# Reshaping a nanobody against a NadR/Ttd14 AAA domain

The target is a NadR/Ttd14 AAA domain-containing protein from Rhodospirillales, and the sequence used here may be just one of its domains. The binding site is mostly helical, mixing acidic and basic side chains with a nonpolar patch.

Target sequence: MRVAITGSAGTGKTTVAKALAARADVAFVADGLRRRIEDGLVLGRLDRDQLKDLFEELYDEHQAELALAARMRGGAVSDRCCLDFLVLWLYHGLGDDDSRTAGLAHRAFRDLAEYGAVVVMPWGVLPPVDDGAPAANPWPQLHFHALFEGMARDHIEGRRLLRLPRDILDATARVDWIHARVSGDR

Starting nanobody: QVQLVESGGRLVQTGGSLRLSCAASGDTSNIKLTGWFRQAPGKEREFVAAIFVKTKSTYYADSVAGRFTISRDNAKNTVALQMNSLKPEDTAIYYCAADERFRGTDDWDYWGQGTQVTVSS

Predicted starting complex, target first:
């Protein structure tokens, strides 16, 4: 069982991913970007080459953690999808680097096959104050969401792409909804 | 080129505790994860524990989960394995390892020489 929870900051993805991993008794794979920000990284101070290096490094670490976690625990729930790092790449305007963009895109579209499910958190539905995240503004969330959906539509089978309903706001109810759809004969 | 040197292996009693340490030197800038493997006599080398350098996420084999704790001191380039509630089946040579490009296999890029842990009945 490999399940990714994707969404922009402020959508509740980390809370849901941790709780789902615990509920399913599988490994939790943390958001590497969040960890770096908590350790003092300021994205706005990075130049374009540093941002490219960062997102490629985050991609590599995410895939390494996912592979190890899934092997050791028979499954994993990850906070982010591999495709998230291509979304962030494009979100930050890095798509003008044709060769590195093509390389990252090729890997991301191929690696999507490793997920049994990818869960997309709804944008713009949670209050900004409870997450503690600085980017609770719904328009950056929509920007991330639109980029993710635009690319995921053609690269994930519809059966594996789960969209959490916008009207389910309670964290426990969110986890229940996902668990019912990803827990099966595992 | 990275060099890994383990220390701390010794004889301990069943139920005892032991802490292993591994010092990394050389060009460690590309190391993504570090960890421990072990090999008992007549057995294949098996994974024990890993820690990722940037995220500090930890992973354990089922046989040691809850008893062993991996930790990393990034300032000193060291990784440690705290082993509690030791059992005779934990007897093995313990290897420190590090990897730049983990792809889900036990074929990591760098290996230490090993340190012997013996747990007596």
């Amino acid at each position: 069982m490999r399940v990714a929870i994707t969404g922009s900051a402020g959508t509740g993805k980390t809370t849901v991913a941790k709780a789902l991993a615990a509920r399913a008794d599988v490994a939790f794979v943390a958001d590497g970007l969040r960890r770096r920000i908590e350790d003092g990284l300021v994205l706005g101070r990075l130049d374009r080459d540093q941002l490219k290096d960062l997102f490629e490094e985050l991609y590599d670490e995410h895939q390494a953690e996912l592979a190890l976690a899934a092997r050791m625990r028979g499954g994993a729930v990850s906070d982010r999808c591999c495709l998230d790092f291509l979304v962030l790449w494009l979100y930050h305007g890095l798509g003008d680097d044709d060769s590195r963009t093509a390389g990252l895109a090729h890997r991301a579209f191929r690696d999507l096959a490793e997920y049994g499910a990818v869960v997309v958190m709804p944008w713009g539905v949670l209050p900004p104050v409870d997450d503690g995240a600085p980017a609770a503004n719904p328009w950056p969330q929509l920007h991330f969401h639109a980029l993710f959906e635009g690319m995921a539509r053609d690269h994930i089978e519809g059966r594996r792409l789960l969209r959490l309903p916008r009207d389910i706001l309670d964290a426990t109810a969110r986890v229940d909804w996902i668990h019912a759809r990803v827990s099966g004969d595992r | 080129q990275v060099q890994l040197v383990e220390s701390g292996g010794r004889l301990v009693q069943t139920g005892g505790s032991l802490r292993l340490s591994c010092a990394a030197s050389g060009d460690t800038s590309n190391i993504k994860l570090t960890g421990w493997f072990r090999q008992a006599p007549g057995k294949e080398r098996e994974f024990v524990a890993a820690i990722f350098v940037k995220t500090k996420s930890t992973y354990y084999a089922d046989s040691v989960a809850g008893r062993f704790t991996i930790s990393r001191d990034n300032a000193k380039n060291t990784v440690a394995l705290q082993m509690n509630s030791l059992k005779p089946e934990d007897t093995a040579i313990y290897y420190c390892a590090a990897d730049e490009r983990f792809r889900g296999t036990d074929d990591w890029d760098y290996w230490g020489q090993g340190t012997q842990v013996t747990v007596s009945s």

Residues are numbered sequentially along each chain, without an antibody numbering scheme. Every structure and every change in binding here is computed, not measured.

At the start, the nanobody's Phe47, Phe52, Tyr59 and Phe102 gather around target Leu68, while its Thr55, Ser57 and Tyr59 hydrogen-bond to target Glu65. Each mutant is compared with the template, the best design so far. All substitutions are in the nanobody.

## K54R+T55S+F102Y

K54R+T55S+F102Y seems to enhance predicted affinity greatly. In CDR3, Phe102 lies against target Ala64, Ala67 and Leu68. Tyr102 keeps Ala64 but turns toward the acidic Glu57, Asp60 and Glu61, hydrogen-bonding to Glu57. In CDR2, Ser55 retains threonine's hydrogen bonds and also bonds to target Glu61, while Arg54 preserves lysine's salt bridge to Glu57.

Hydroxyl groups plausibly suit this carboxylate-rich surface, although the credit cannot be divided among the substitutions. This mutant becomes the template.

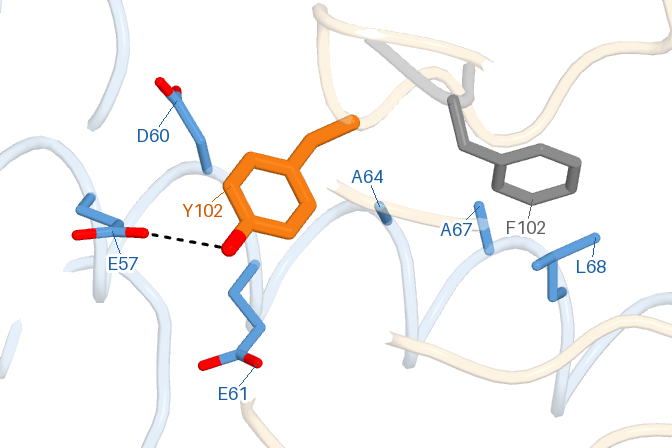
F102Y with target Glu57, Asp60, Glu61, Ala64, Ala67 and Leu68, showing the old side chain in gray, the new one in orange and target residues in blue. Dashes in these pictures mark polar contacts in a single prediction; the description keeps to bonds found in a majority of the models.

## T34N

The target is predicted to bind the T34N mutant more tightly than the template. Neither threonine nor asparagine at this CDR1 position touches the target consistently. Elsewhere, nanobody Lys56 gains a salt bridge to target Asp39 and settles against the like-charged Arg35, while Ser55 loses its packing on Arg35 and a hydrogen bond to Glu61. The benefit may be indirect, through the way CDR2 sits. T34N is carried forward.

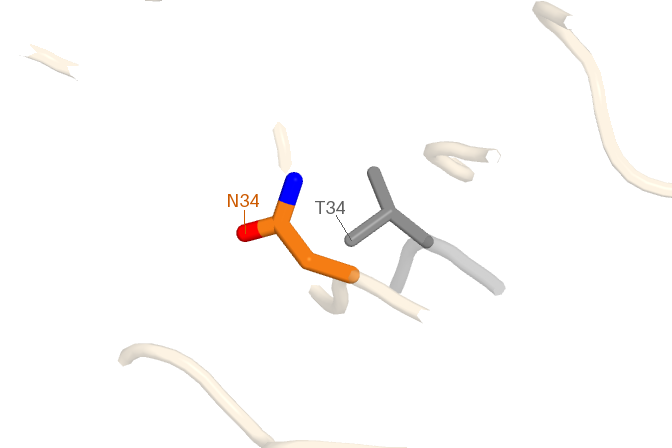
T34N, with no target residue near enough to be drawn.

## Y59R+Y102D+D106E

The predicted effect of Y59R+Y102D+D106E is that binding gets much weaker. No reliable bound structure emerges, so only the old contacts offer clues. Nanobody Tyr59 hydrogen-bonds to target Glu65, Tyr102 rests among acidic residues, and Asp106 pairs with target Arg71. Aspartate at 102 could be repelled by its surroundings, but any of the substitutions may contribute. The template stays.

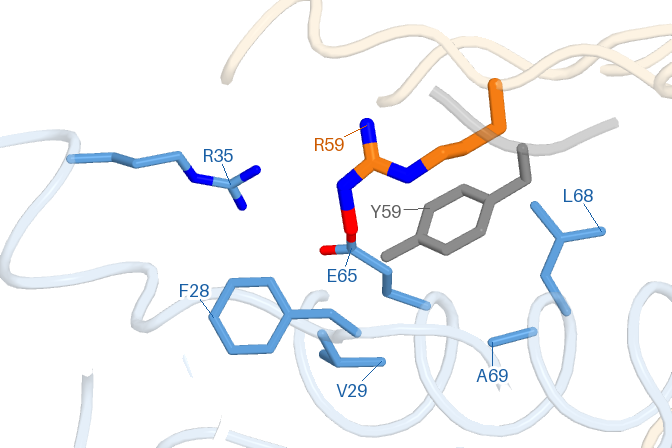
Y59R with target Phe28, Val29, Arg35, Glu65, Leu68 and Ala69.

## T105Q

T105Q seems to leave predicted affinity intact. Threonine and glutamine at this CDR3 position both merely graze target Arg71, so the longer side chain finds nothing new. Nanobody Lys56 leaves target Arg35 at no evident cost. The substitution is not kept.

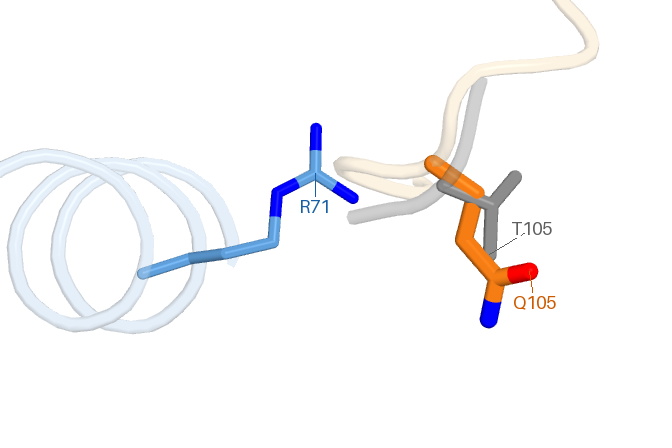
T105Q beside target Arg71.

## K32R+R54Q

In the model, the K32R+R54Q mutant binds about as tightly as the template. Arg32 in CDR1 preserves lysine's salt bridge to target Glu57 and adds some packing. Gln54 still leans on target Arg36, without arginine's like charge. Removing that repulsion might seem helpful, but the pair brings no net gain and is set aside.

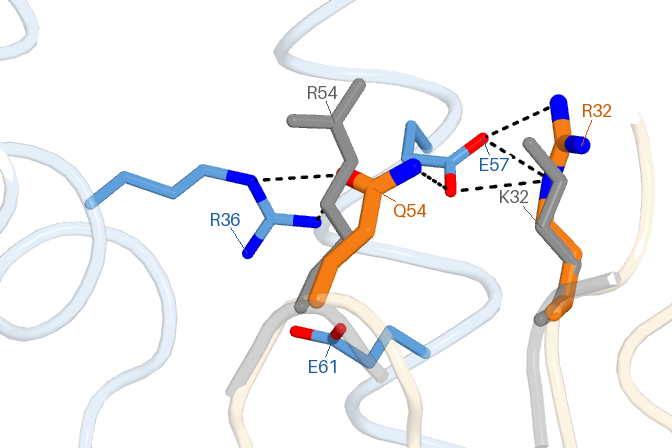
R54Q and K32R with target Arg36, Glu57 and Glu61.

## S57D

With S57D, binding is expected to get weaker. Ser57 in CDR2 hydrogen-bonds to target Glu65. Aspartate gains a salt bridge to target Arg35, but puts a negative charge against Glu65, and nanobody Lys56 loses its bridge to Asp39. The new ion pair apparently cannot repay those costs, and serine stays.

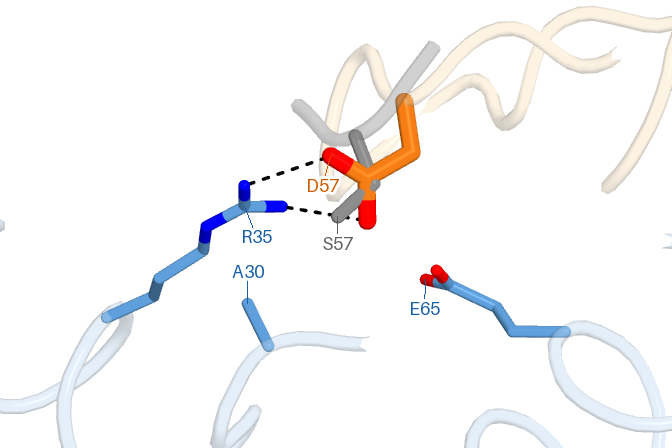
S57D with target Ala30, Arg35 and Glu65.

## K32H+Y102H

K32H+Y102H seems to diminish predicted affinity sharply, and the mutant has no dependable modelled complex. In the template, both positions engage target Glu57, Lys32 through a salt bridge and Tyr102 through a hydrogen bond. Histidine is shorter than either and mostly uncharged at neutral pH, so it may serve neither role well. The pair is dropped.

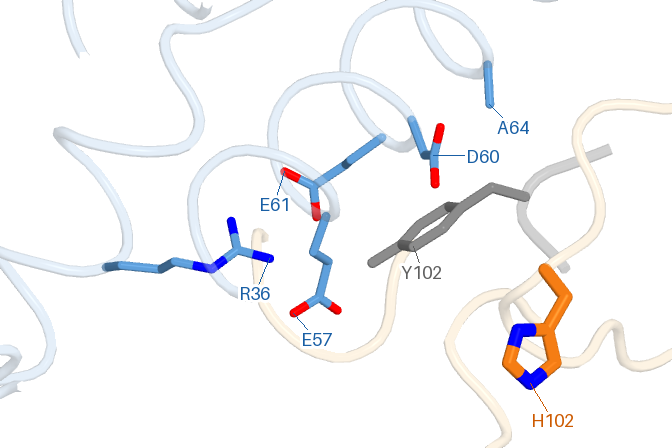
Y102H, laid onto the template's pose, with target Arg36, Glu57, Asp60, Glu61 and Ala64.

## Y59W+G104H

The modelled complex with Y59W+G104H holds about as tightly as the template's. Trp59 gives up tyrosine's hydrogen bond to target Glu65 but spreads onto Ala27, Val29 and Leu68. In CDR3, where Gly104 only brushes the target, histidine packs against Ala67 and Leu68 and makes a backbone hydrogen bond with Arg71. Extra packing may offset the lost bond to Glu65. The template is unchanged.

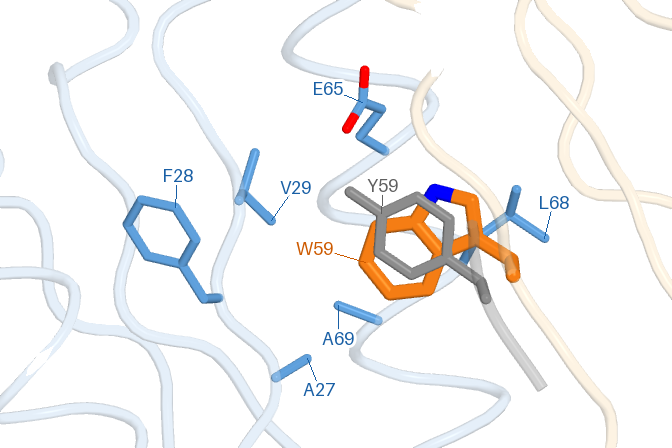
Y59W with target Ala27, Phe28, Val29, Glu65, Leu68 and Ala69.

## S55R

The predicted result of S55R is far weaker binding. Arginine replaces serine's hydrogen bond to target Glu65 with a salt bridge and reaches the backbone of Ala30, which looks attractive locally. However, nanobody Lys56 loses target Asp39, and Tyr102 loses Glu57. Accommodating the long, charged side chain here may pull other residues away from their partners. Serine is retained.

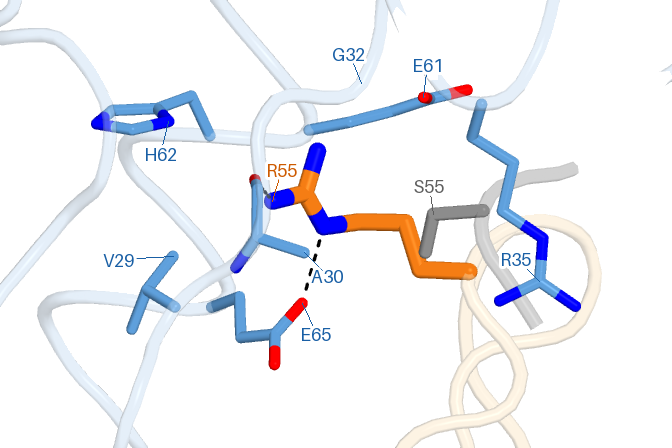
S55R with target Val29, Ala30, Gly32, Arg35, Glu61, His62 and Glu65.

## F52I

F52I seems to cut predicted affinity severely. Phe52 in CDR2 lies across target Ala64, Glu65 and Leu68, and with isoleucine there is no trustworthy bound structure. A branched side chain probably cannot reproduce the fit of the flat ring. The mutant is discarded.

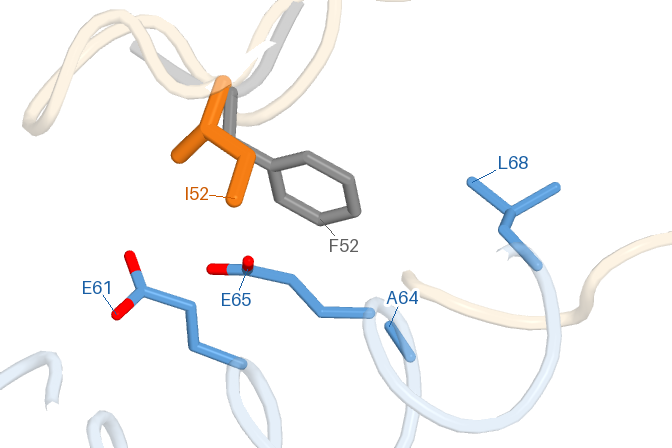
F52I, laid onto the template's pose, with target Glu61, Ala64, Glu65 and Leu68.

## F52L

The F52L mutant is predicted to bind far less tightly than the template. Leucine touches target Glu61 and Glu65 but loses phenylalanine's contacts with Ala64 and Leu68, and nanobody Ser55 no longer hydrogen-bonds to Glu65. Hydrophobicity alone appears insufficient without the shape to cover the nonpolar patch. Phe52 stays.

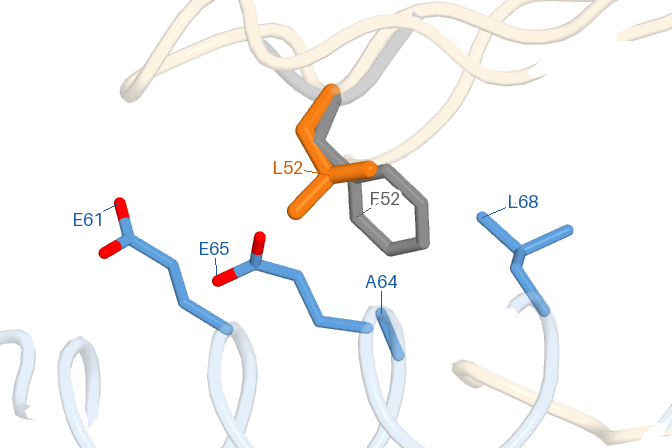
F52L, with the old binder laid onto the new pose, beside target Glu61, Ala64, Glu65 and Leu68.

## F52Y

With F52Y, binding is expected to get much weaker. Tyrosine keeps the ring that covers target Ala64 and Leu68, yet no convincing complex forms in the model. Its hydroxyl may lack room or a bonding partner. Together with the aliphatic substitutions, this suggests a close fit to phenylalanine itself, which remains in the template.

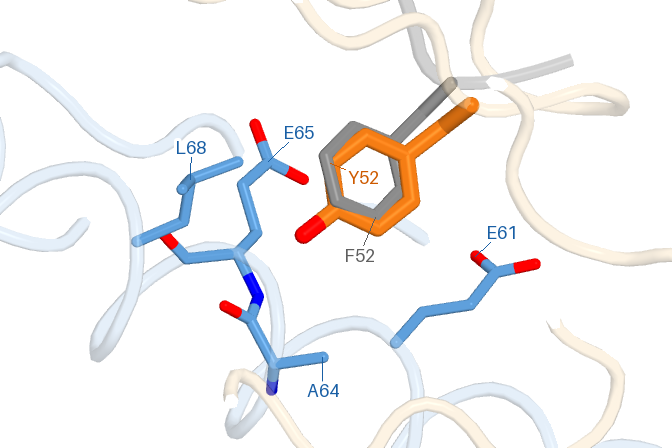
F52Y with target Glu61, Ala64, Glu65 and Leu68.

## K32R+F52Y+Y102F

K32R+F52Y+Y102F seems to lower predicted affinity greatly, again without a reliable structure. Y102F removes the hydroxyl that bonds to target Glu57, while K32R conserves the charge facing it. F52Y alone already causes a large predicted loss, so this mutant says little about the other two substitutions. None is kept.

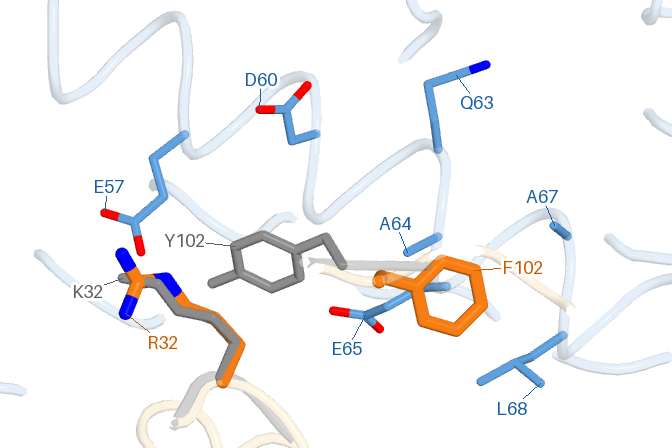
Y102F and K32R, laid onto the template's pose, with target Glu57, Asp60, Gln63, Ala64, Glu65, Ala67 and Leu68.

## K56N

The target is predicted to hold the K56N mutant less tightly than the template. Lys56 in CDR2 forms a salt bridge with target Asp39, whereas the shorter, neutral asparagine makes no lasting contact. That attraction seems to outweigh any repulsion from nearby target Arg35, and lysine stays.

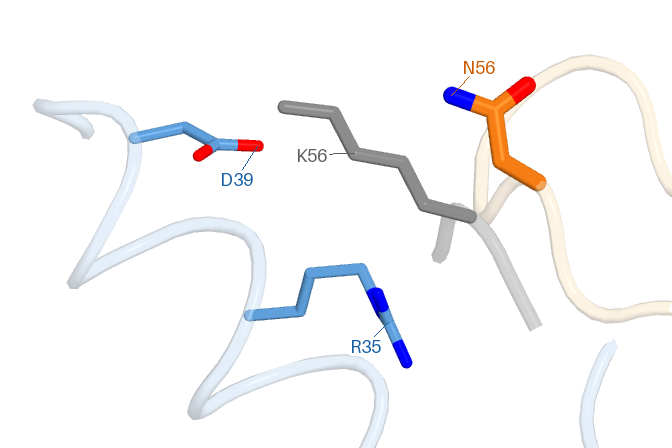
K56N with target Arg35 and Asp39.

## L33I+R54K+S55Y

The expected effect of L33I+R54K+S55Y is that binding gets neither stronger nor weaker. Ile33 in CDR1 just grazes target Ala64 and Leu68, and Lys54 sits against Arg36 as arginine does. Tyr55 abandons serine's bond to target Glu65, lies along Arg35 and Arg36, and hydrogen-bonds to Asp39, which nanobody Lys56 releases.

The exchanges may roughly cancel, and they suggest that position 55 can hold a large side chain that points this way. The template stands.

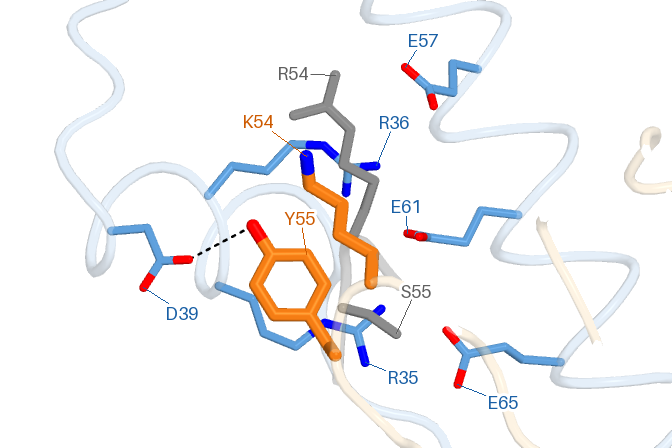
S55Y and R54K with target Arg35, Arg36, Asp39, Glu57, Glu61 and Glu65.

## L33I+W108Y

L33I+W108Y seems to enhance predicted affinity. Neither position 33 in CDR1 nor position 108 in CDR3 contacts the target steadily, before or after, so the contacts do not explain the gain. An effect on loop shape is possible. Both substitutions are carried forward.

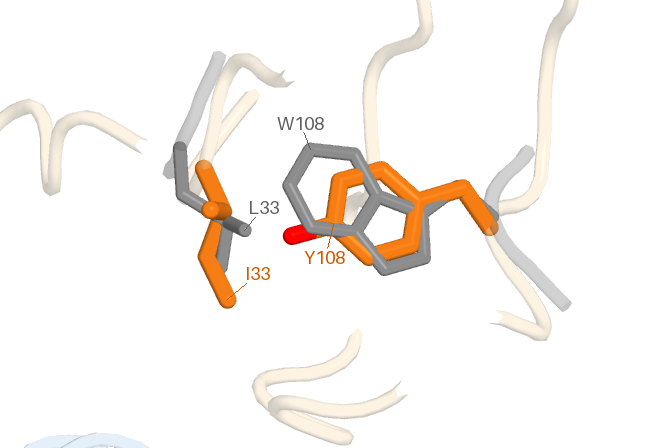
L33I and W108Y, with no target residue near enough to be drawn.

## The resulting design

The best design combines L33I+T34N+K54R+T55S+F102Y+W108Y. It is predicted to bind far more strongly than the starting nanobody, through a confidently modelled interface.

Final sequence: QVQLVESGGRLVQTGGSLRLSCAASGDTSNIKINGWFRQAPGKEREFVAAIFVRSKSTYYADSVAGRFTISRDNAKNTVALQMNSLKPEDTAIYYCAADERYRGTDDYDYWGQGTQVTVSS

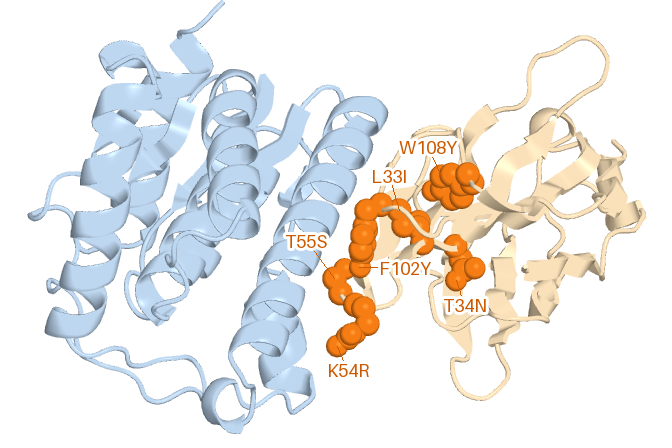
The whole final complex, with the target in pale blue, the nanobody in pale orange and the side chains that differ from the start as orange spheres.

## What this target wants

The predictions favor phenylalanine at nanobody position 52, over target Ala64 and Leu68, with framework Phe47 alongside on Leu68 and Met72. They also favor hydroxyl groups facing the target's acids: Ser55, Ser57 and Tyr59 around Glu65, and Tyr102 at Glu57 and Glu61.

Salt bridges surround this core, joining nanobody Lys32 to target Glu57, Lys56 to Asp39, Asp62 to Arg73 and Asp106 to Arg71. Positions 54 and 105 appear more tolerant, and substitutions just off the interface, as at 34, can help.

The predictions argue against isoleucine, leucine or tyrosine at 52, arginine at 55, aspartate at 57 and asparagine at 56. Replacing Tyr102 also looks risky, although it is only tested alongside other substitutions. On this mixed-charge surface, a new salt bridge is no guarantee of a predicted gain, especially when neighboring residues lose their partners.